A nanobody against a UPF0102 protein, one variant at a time

The starting design was a nanobody of 124 residues that sat with two of its loops against a helix of its target and the loop and strand that follow it. The target was the UPF0102 protein SAMN02745168_0660, from Eubacteriales. Every structure and every verdict on binding here came from prediction, and none was measured.

The target sequence: MNKKLAGRWGEAQTAAWLRDRGWEILGANYRTRFGEVDLIASDGKFIAFVEVKLRKSAAFASAAEAVDRRKQARIRTCAELYLSVNDCSLQPRFDVAELYGEGPGTPCTIRYIEDAF

The starting nanobody: EVQLVESGGGVVQPGRSLRLSCAASGFTISDFSMHWVRQAPGKGLEWIGNIFWAGFTKYNPSLKSLVTISRDDSTNTLYLQMNSLRAEDTAIYYCARPPPGSFGNGNVKDLAYWGKGTLVTVSS

Modelled complex:
């Protein structure tokens, strides 16, 4: 599967997963010259900037690496830009969604990590 | 230990400008969102604005045209420039920082470390 299409699939699955749990999707693929944020979501208390990671196997779930420090900085910079131009006073949070699946038409398991970084 | 020390307050005439400073120690100010808050006599806390970690700024819409927040990373100092001061700008002005892992977002309840404040009195 094309990595770009697999990434879009993973984001769509994560968005649906969040909506099922009462979250509103405020944005997807928020791109800036500083980097990008995969999903932006709110539950009315927090505004979450979500990194979506597609993983090949659940066997690696316990060894899942955190988002590296350089990517964390880019995501935080994008979040700061978003907050600087939008009228939002919700508490910011940085989350990671780890998806285990092969793409459309296959089962998908999500491990959602709140306050990942 | 985290310390924030405001300075530059005093008595100023209406229409004049004033620049407040906040000297930070115990942490690097560019690692945090830094905030200015004020409290007028008999009033609650009013969030003025912040400068984010990456240098973007956000302001209380009611004050946006009157204030500018900046910082000097080499001196670890936060600044508040206020222009065209009016009597209603008389207040104690505080700089503040959120707890680690948070950068606050226009809500004074998200701020953990505060300076003692500096008094600005706008009087003719």
């Amino acid at each position: 599967m094309n990595k770009k299409l697999a990434g879009r699939w993973g984001e769509a699955q994560t968005a649906a997963w969040l909506r099922d749990r009462g979250w509103e999707i405020l944005g997807a693929n928020y791109r800036t010259r500083f980097g990008e944020v995969d999903l932006i979501a709110s539950d009315g208390k927090f505004i979450a900037f979500v990194e979506v990671k597609l993983r090949k196997s659940a066997a690696f779930a316990s060894a899942a690496e955190a988002v590296d420090r350089r990517k964390q900085a880019r995501i935080r910079t994008c979040a700061e830009l978003y907050l600087s131009v939008n009228d939002c006073s919700l508490q910011p949070r940085f989350d990671v969604a780890e998806l285990y699946g092969e793409g459309p038409g296959t089962p998908c398991t999500i491990r959602y990590i709140e306050d990942a970084f | 230990e985290v310390q924030l020390v405001e300075s530059g307050g005093g008595v100023v005439q209406p229409g004049r400008s004033l620049r407040l400073s906040c000297a930070a120690s115990g942490f690097t100010i560019s690692d945090f969102s830094m905030h200015w808050v004020r409290q007028a006599p008999g009033k609650g806390l009013e969030w003025i604005g912040n400068i984010f970690w990456a240098g973007f700024t956000k302001y209380n819409p009611s004050l946006k045209s009157l204030v500018t927040i900046s910082r000097d990373d080499s001196t670890n100092t936060l600044y508040l420039q206020m222009n065209s001061l009016r009597a209603e700008d008389t207040a104690i002005y505080y700089c503040a920082r959120p707890p680690p892992g948070s950068f606050g977002n226009g809500n004074v309840k998200d701020l953990a470390y505060w300076g003692k404040g500096t008094l600005v009195t706008v009087s003719s």

Numbering runs sequentially along each chain and follows no antibody scheme. The nanobody's CDR2 covered the helix, with F52, W53, A54 and F56 gathered around the target's E80 and K58 reaching the helix's far end. From CDR3, F103 and N105 lay between the target's L83 and the stretch from C88 to F94. Each variant was compared with the baseline, the best design up to that point.

The first replacement was K58S. In CDR2, this lysine had hydrogen bonded to the target's backbone at L83 and C88 and rested against S84. The change was computed to be strongly unfavorable, and no reliable pose emerged. Lysine can offer its amino group to exposed carbonyls where a helix ends, and serine was probably too short to reach them.

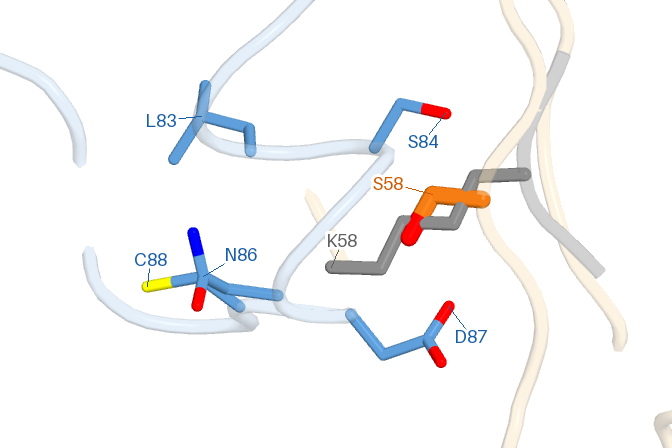
K58S beside target residues L83, S84 and C88, with the old side chain in gray, the new one in orange and the target's residues in blue. Each close-up shows one of several predicted models, with close polar atoms joined by dashes; the discussion ignores those that don't recur across predictions.

N105A removed a CDR3 amide that had hydrogen bonded to the backbone of the target's C88 and L90, from a residue lying against L83, S89 and P92. The prediction was far less favorable than the baseline. The nanobody could not be placed with confidence, plausibly because a methyl group cannot supply those bonds.

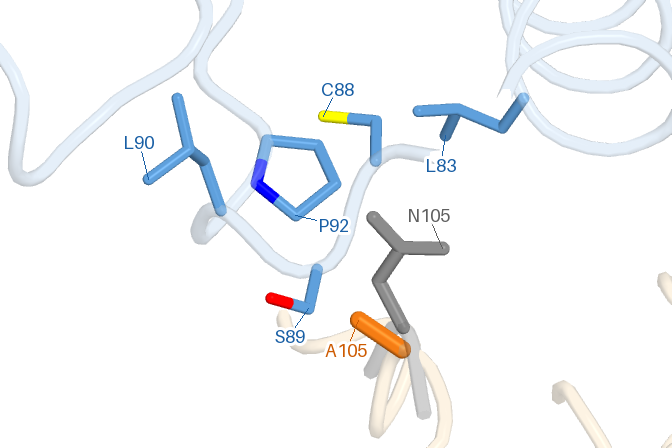
N105A with the target's L83, C88, S89, L90 and P92.

Nearby, F103V shrank a ring that had pressed on the target's L83, P92 and F94. This was computed to be very unfavorable and left the pose uncertain. Valine is also hydrophobic, but its short, branched side chain likely fell short of that patch.

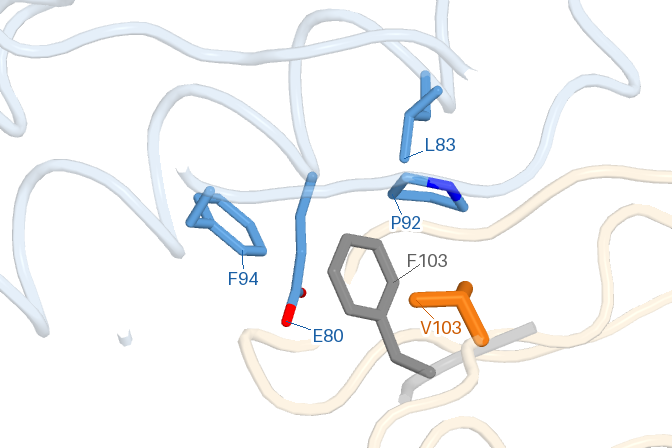
F103V with the target's E80, L83, P92 and F94.

The next variant paired G55L, at a CDR2 glycine that grazed the target's E80, with N105D, at the asparagine bonded to the target's loop. Together they were computed to be highly unfavorable, with no dependable complex. Aspartate cannot donate hydrogen bonds as an amide does, and leucine may have strained a turn suited to glycine. Either could have been responsible.

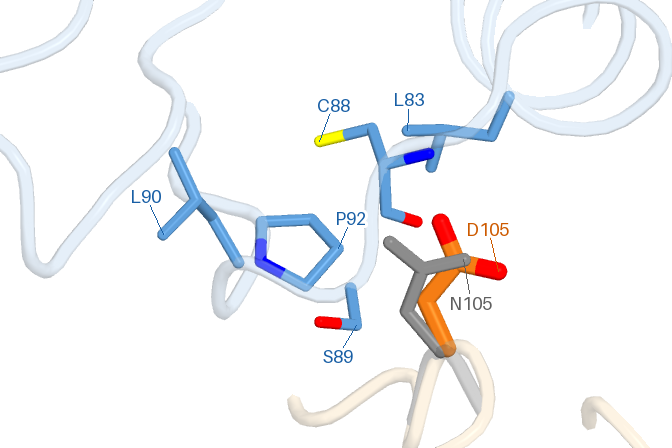
N105D, laid onto the earlier design's pose, near the target's L83, C88 and L90.

S102R put a long, positive side chain in CDR3, where serine had only brushed the target's Q91. It was computed to be favorable and became the baseline. R102 formed a salt bridge with the target's D115, and the binder's F103 gained contact with the target's E80. Arginine's reach to an acid outside the original site was the likely benefit.

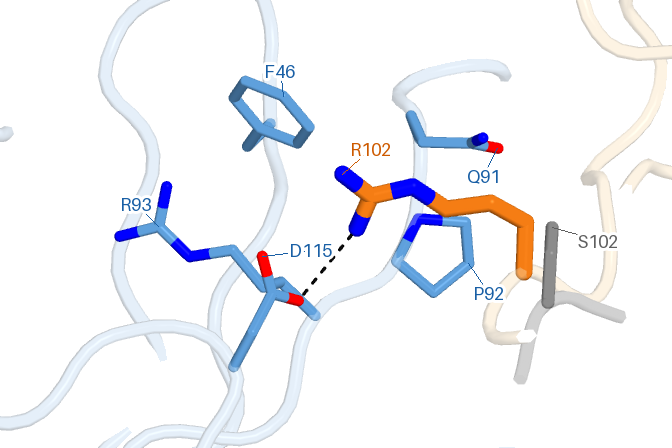
S102R with the target's Q91, R93 and D115.

With R102 in place, N107Y changed a CDR3 residue that skimmed the target's S89. The computed effect was sharply unfavorable, and no trustworthy pose remained. So light a contact hardly explains the loss, though the ring may have lacked room or disturbed the loop.

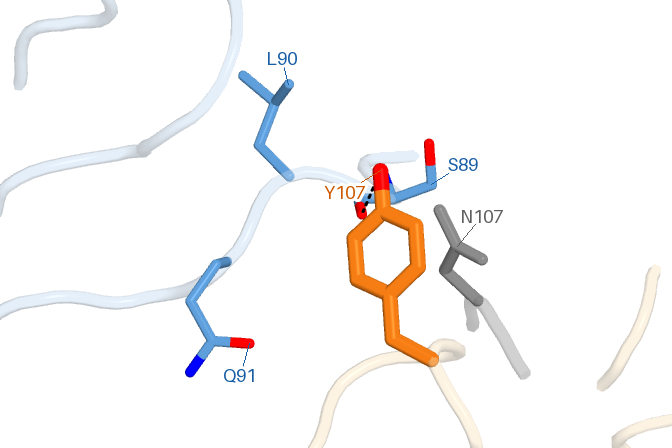
N107Y beside the target's S89, L90 and Q91.

D110S took the charge from another CDR3 residue, one in faint contact with the target's Q91. It came out strongly unfavorable in the prediction, with the nanobody's position unresolved. The contacts offered no clear reason.

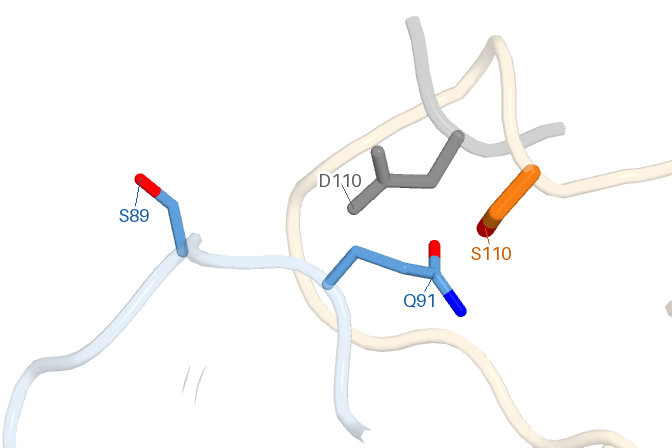
D110S near the target's S89 and Q91.

G104H and N105M then altered neighbors in CDR3. The glycine had just reached the target's P92, and the asparagine had held the backbone of C88 and L90. The pair was computed to be very unfavorable and gave no convincing pose. Methionine lacks the amide's bonding groups and histidine could have crowded the loop, but their effects were not separated.

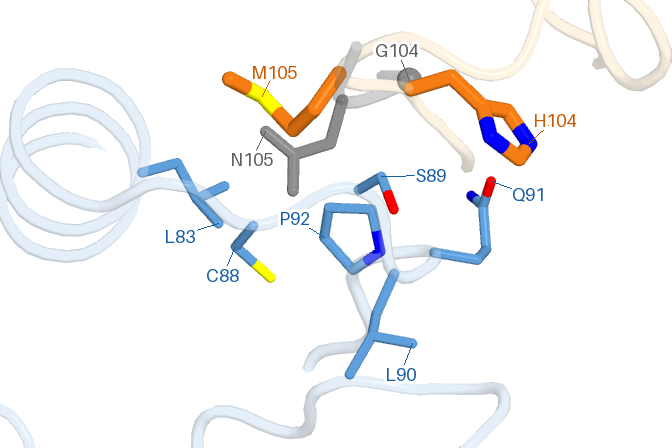
N105M and G104H with the target's L83 and its stretch from C88 to P92.

R102S with N105Y restored the serine at the position that had paired with the target's D115, and put a ring in place of the amide bonded to the target's loop. The computation was heavily against this variant, and the binding mode was left in doubt. Giving up two sets of polar contacts at once seemed a sufficient explanation.

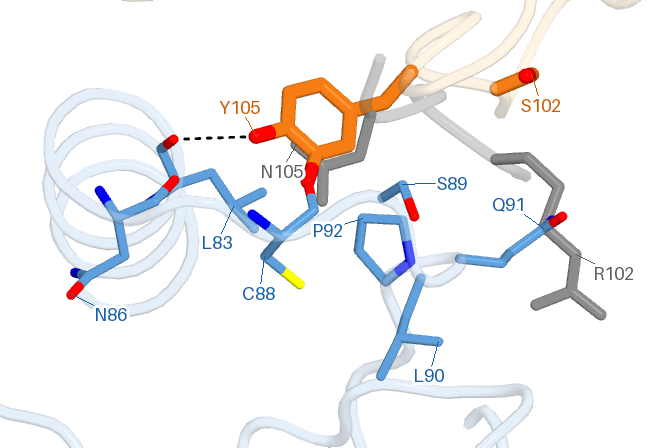
N105Y and R102S with the target's L83, C88, L90 and Q91.

N107T returned to the binder asparagine at the edge of the target's S89. This was computed to be about neutral, and the baseline kept N107. Threonine touched S89 just as lightly. Set beside tyrosine, it suggested that modest size mattered more here than the amide itself.

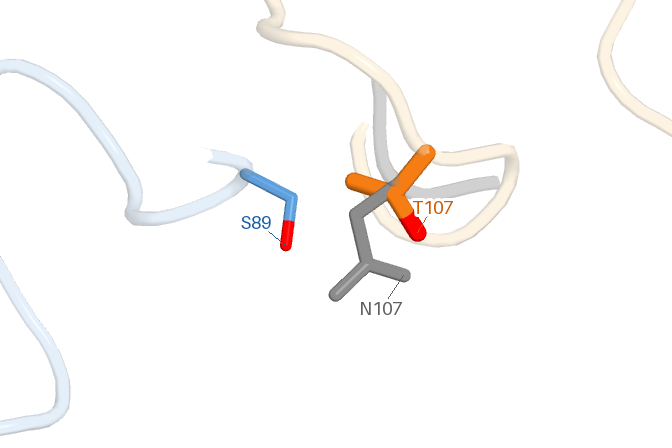
N107T next to the target's S89.

Back in CDR2, F56N replaced a ring nestled among the target's F34, T77, E80 and L81. A large unfavorable change was computed, without a credible pose. A small polar amide was probably a poor cover for the nonpolar surface of F34 and L81.

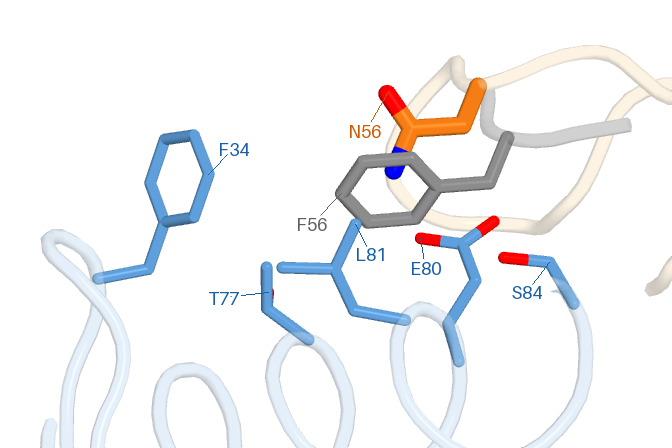
F56N among the target's F34, T77, E80 and L81.

F103L and D110F came together in CDR3. The phenylalanine had lain against the target's E80, L83, P92 and F94, while the aspartate scarcely met Q91. The combination was computed to be favorable, and both replacements joined R102 in the baseline. L103 kept E80, P92 and F94, lost L83, and made a backbone hydrogen bond to Q91, while F110 settled against Q91. Leucine, which reaches farther than valine, apparently still filled the patch, and the new ring may have buried more surface. Neither could be credited alone.

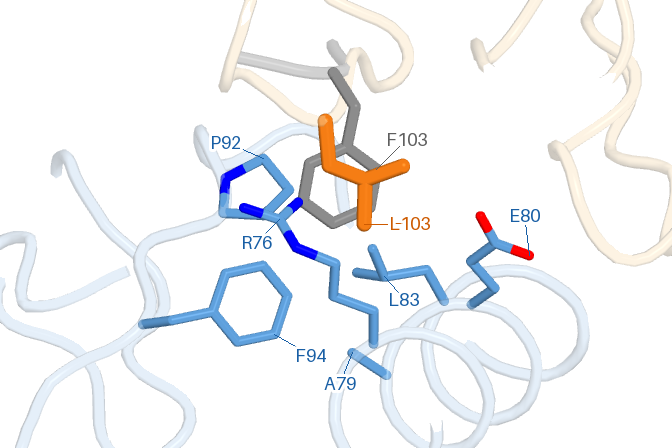
F103L with the target's E80, L83, P92 and F94.

A54R and F110N changed a binder alanine whose backbone bonded to the target's E80, along with the ring now lying on Q91. The result was computed to be strongly unfavorable, and no firm pose was found. Arginine may have been too bulky so close to the helix, or losing the ring may have cost packing.

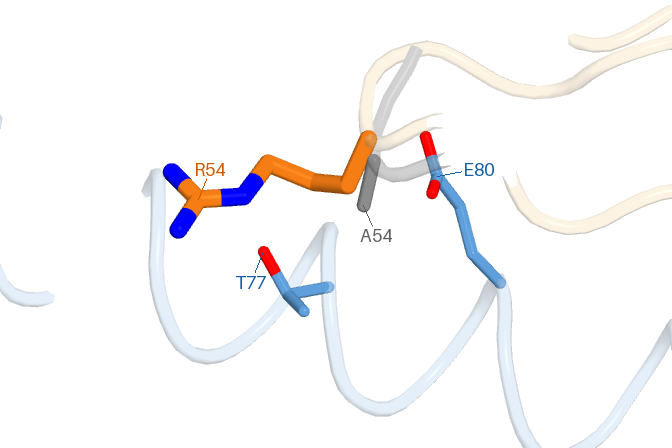
A54R beside the target's T77 and E80.

W53A cut back a large CDR2 side chain. The tryptophan had covered the target's A73, R76 and E80, hydrogen bonding to E80 through both backbone and side chain. Its removal was computed to be favorable, and A53 was carried forward. Alanine made only glancing contact with E80, so the contacts did not explain the gain. Perhaps the bulky ring had kept the rest of the interface from settling.

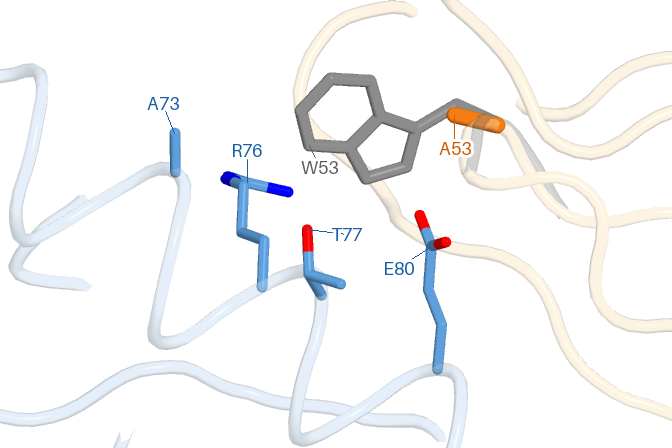
W53A with the target's A73, R76, T77 and E80.

F52Y added a hydroxyl to the binder ring resting on the target's E80, L83 and S84, and N105W replaced the amide bonded to C88 and L90. This variant was computed to be much less favorable than the baseline. Y52 kept the same partners. W105 spread over S89 through P92 and bonded to the backbone of S89, but the original bonds were gone, and the binder's K58 no longer leaned on the target's L83. Broad contact seemed a poor substitute for the amide's geometry, although the hydroxyl may have contributed.

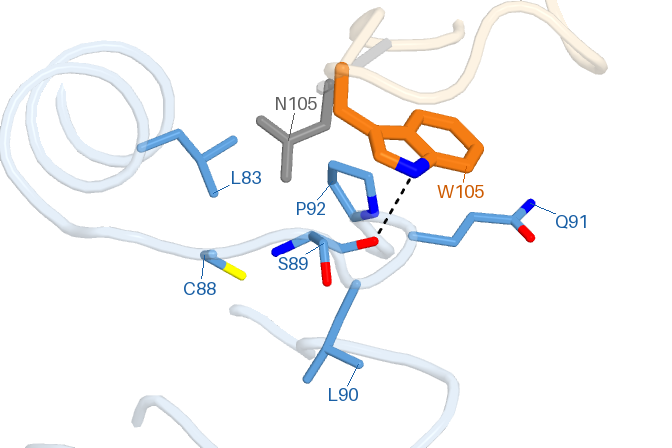
N105W along the target's L83 and its stretch from C88 to P92.

F56R and G104R placed arginines in both binder loops, at the ring beside the target's F34 and L81 and at the glycine near P92. The prediction was markedly unfavorable and yielded no secure pose. A charge on that nonpolar patch was a plausible cause, in keeping with F56N, as was crowding at position 104.

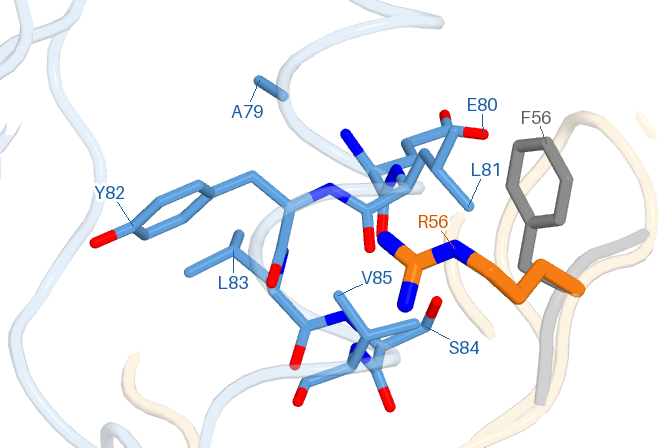
F56R, laid onto the earlier design's pose, by the target's helix around E80, L81 and S84.

F52R and F110Y exchanged two binder phenylalanines, the first on the target's E80, L83 and S84 and the second on Q91. They were computed to be very unfavorable together, with no well-defined complex. Despite the nearby acid, arginine may have fitted the helix less well than a flat ring, though the tyrosine could not be ruled out.

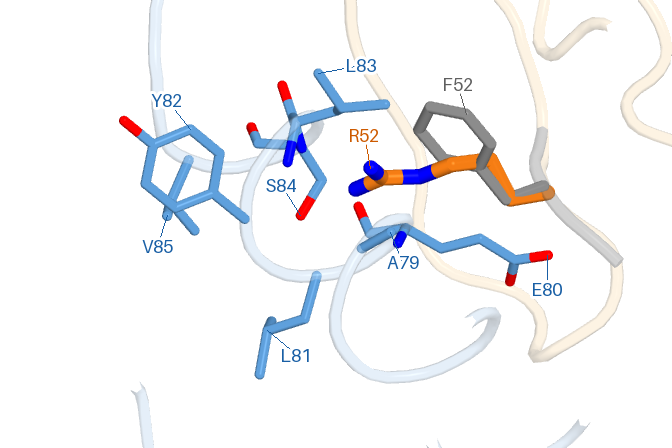
F52R, laid onto the earlier design's pose, by the target's E80, L83 and S84.

N105I and N107S replaced two CDR3 asparagines, one bonded to the target's C88 and L90 and the other just meeting S89. The outcome was computed to be unfavorable. I105 retained contact with L83 and P92 and made a backbone hydrogen bond to Q91, which S107 lightly touched. The bonds to C88 and L90 disappeared, as did the packing of the binder's K58 on L83 and of its L103 on E80. Isoleucine probably preserved part of asparagine's fit without its anchoring, although the serine's share was unknown.

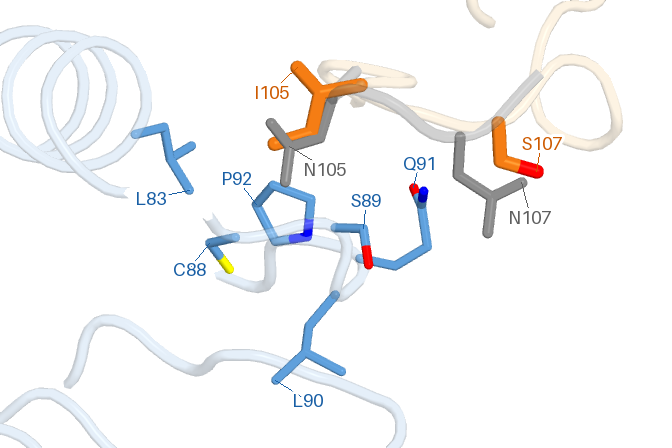
N105I and N107S with the target's L83, C88, L90, Q91 and P92.

The best design overall therefore carried W53A, S102R, F103L and D110F. It was computed to be far more favorable than the start, with a confidently predicted interface.

The final nanobody: EVQLVESGGGVVQPGRSLRLSCAASGFTISDFSMHWVRQAPGKGLEWIGNIFAAGFTKYNPSLKSLVTISRDDSTNTLYLQMNSLRAEDTAIYYCARPPPGRLGNGNVKFLAYWGKGTLVTVSS

In this model, the binder's L103 again touched the target's L83, and the backbone of G101 bonded to the target's R76. The salt bridge from R102 to D115 was not among the final contacts, so its lasting role was uncertain.

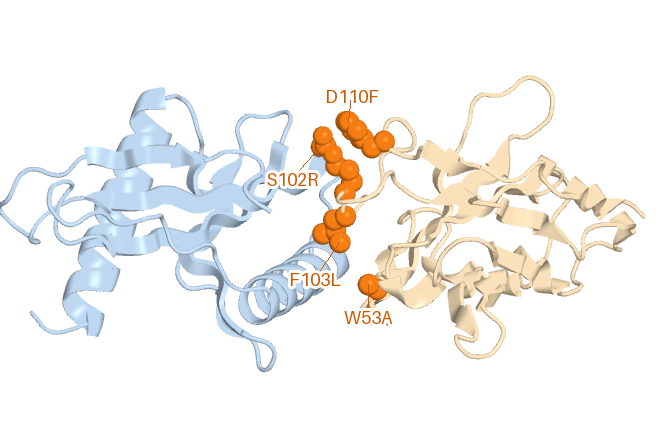
The whole final complex, with the target in pale blue, the binder in pale orange and the side chains that differ from the start as orange spheres.

The predictions favored a binder that covered the target's helix with nonpolar side chains and held the following loop by its backbone. That meant phenylalanines at binder positions 52 and 56, a hydrophobic residue with at least leucine's reach at 103, and K58 and N105 for the hydrogen bonds. They also favored alanine at 53, arginine at 102 and, alongside L103, phenylalanine at 110 against the target's Q91, while A54 kept its backbone bond to E80. They weighed against shortening K58, a polar residue at 56, serine at 110, a large ring at 107, and every variant that gave up N105. Added bulk at 54, 55 or 104 also fared poorly, though it was only tried together with other replacements.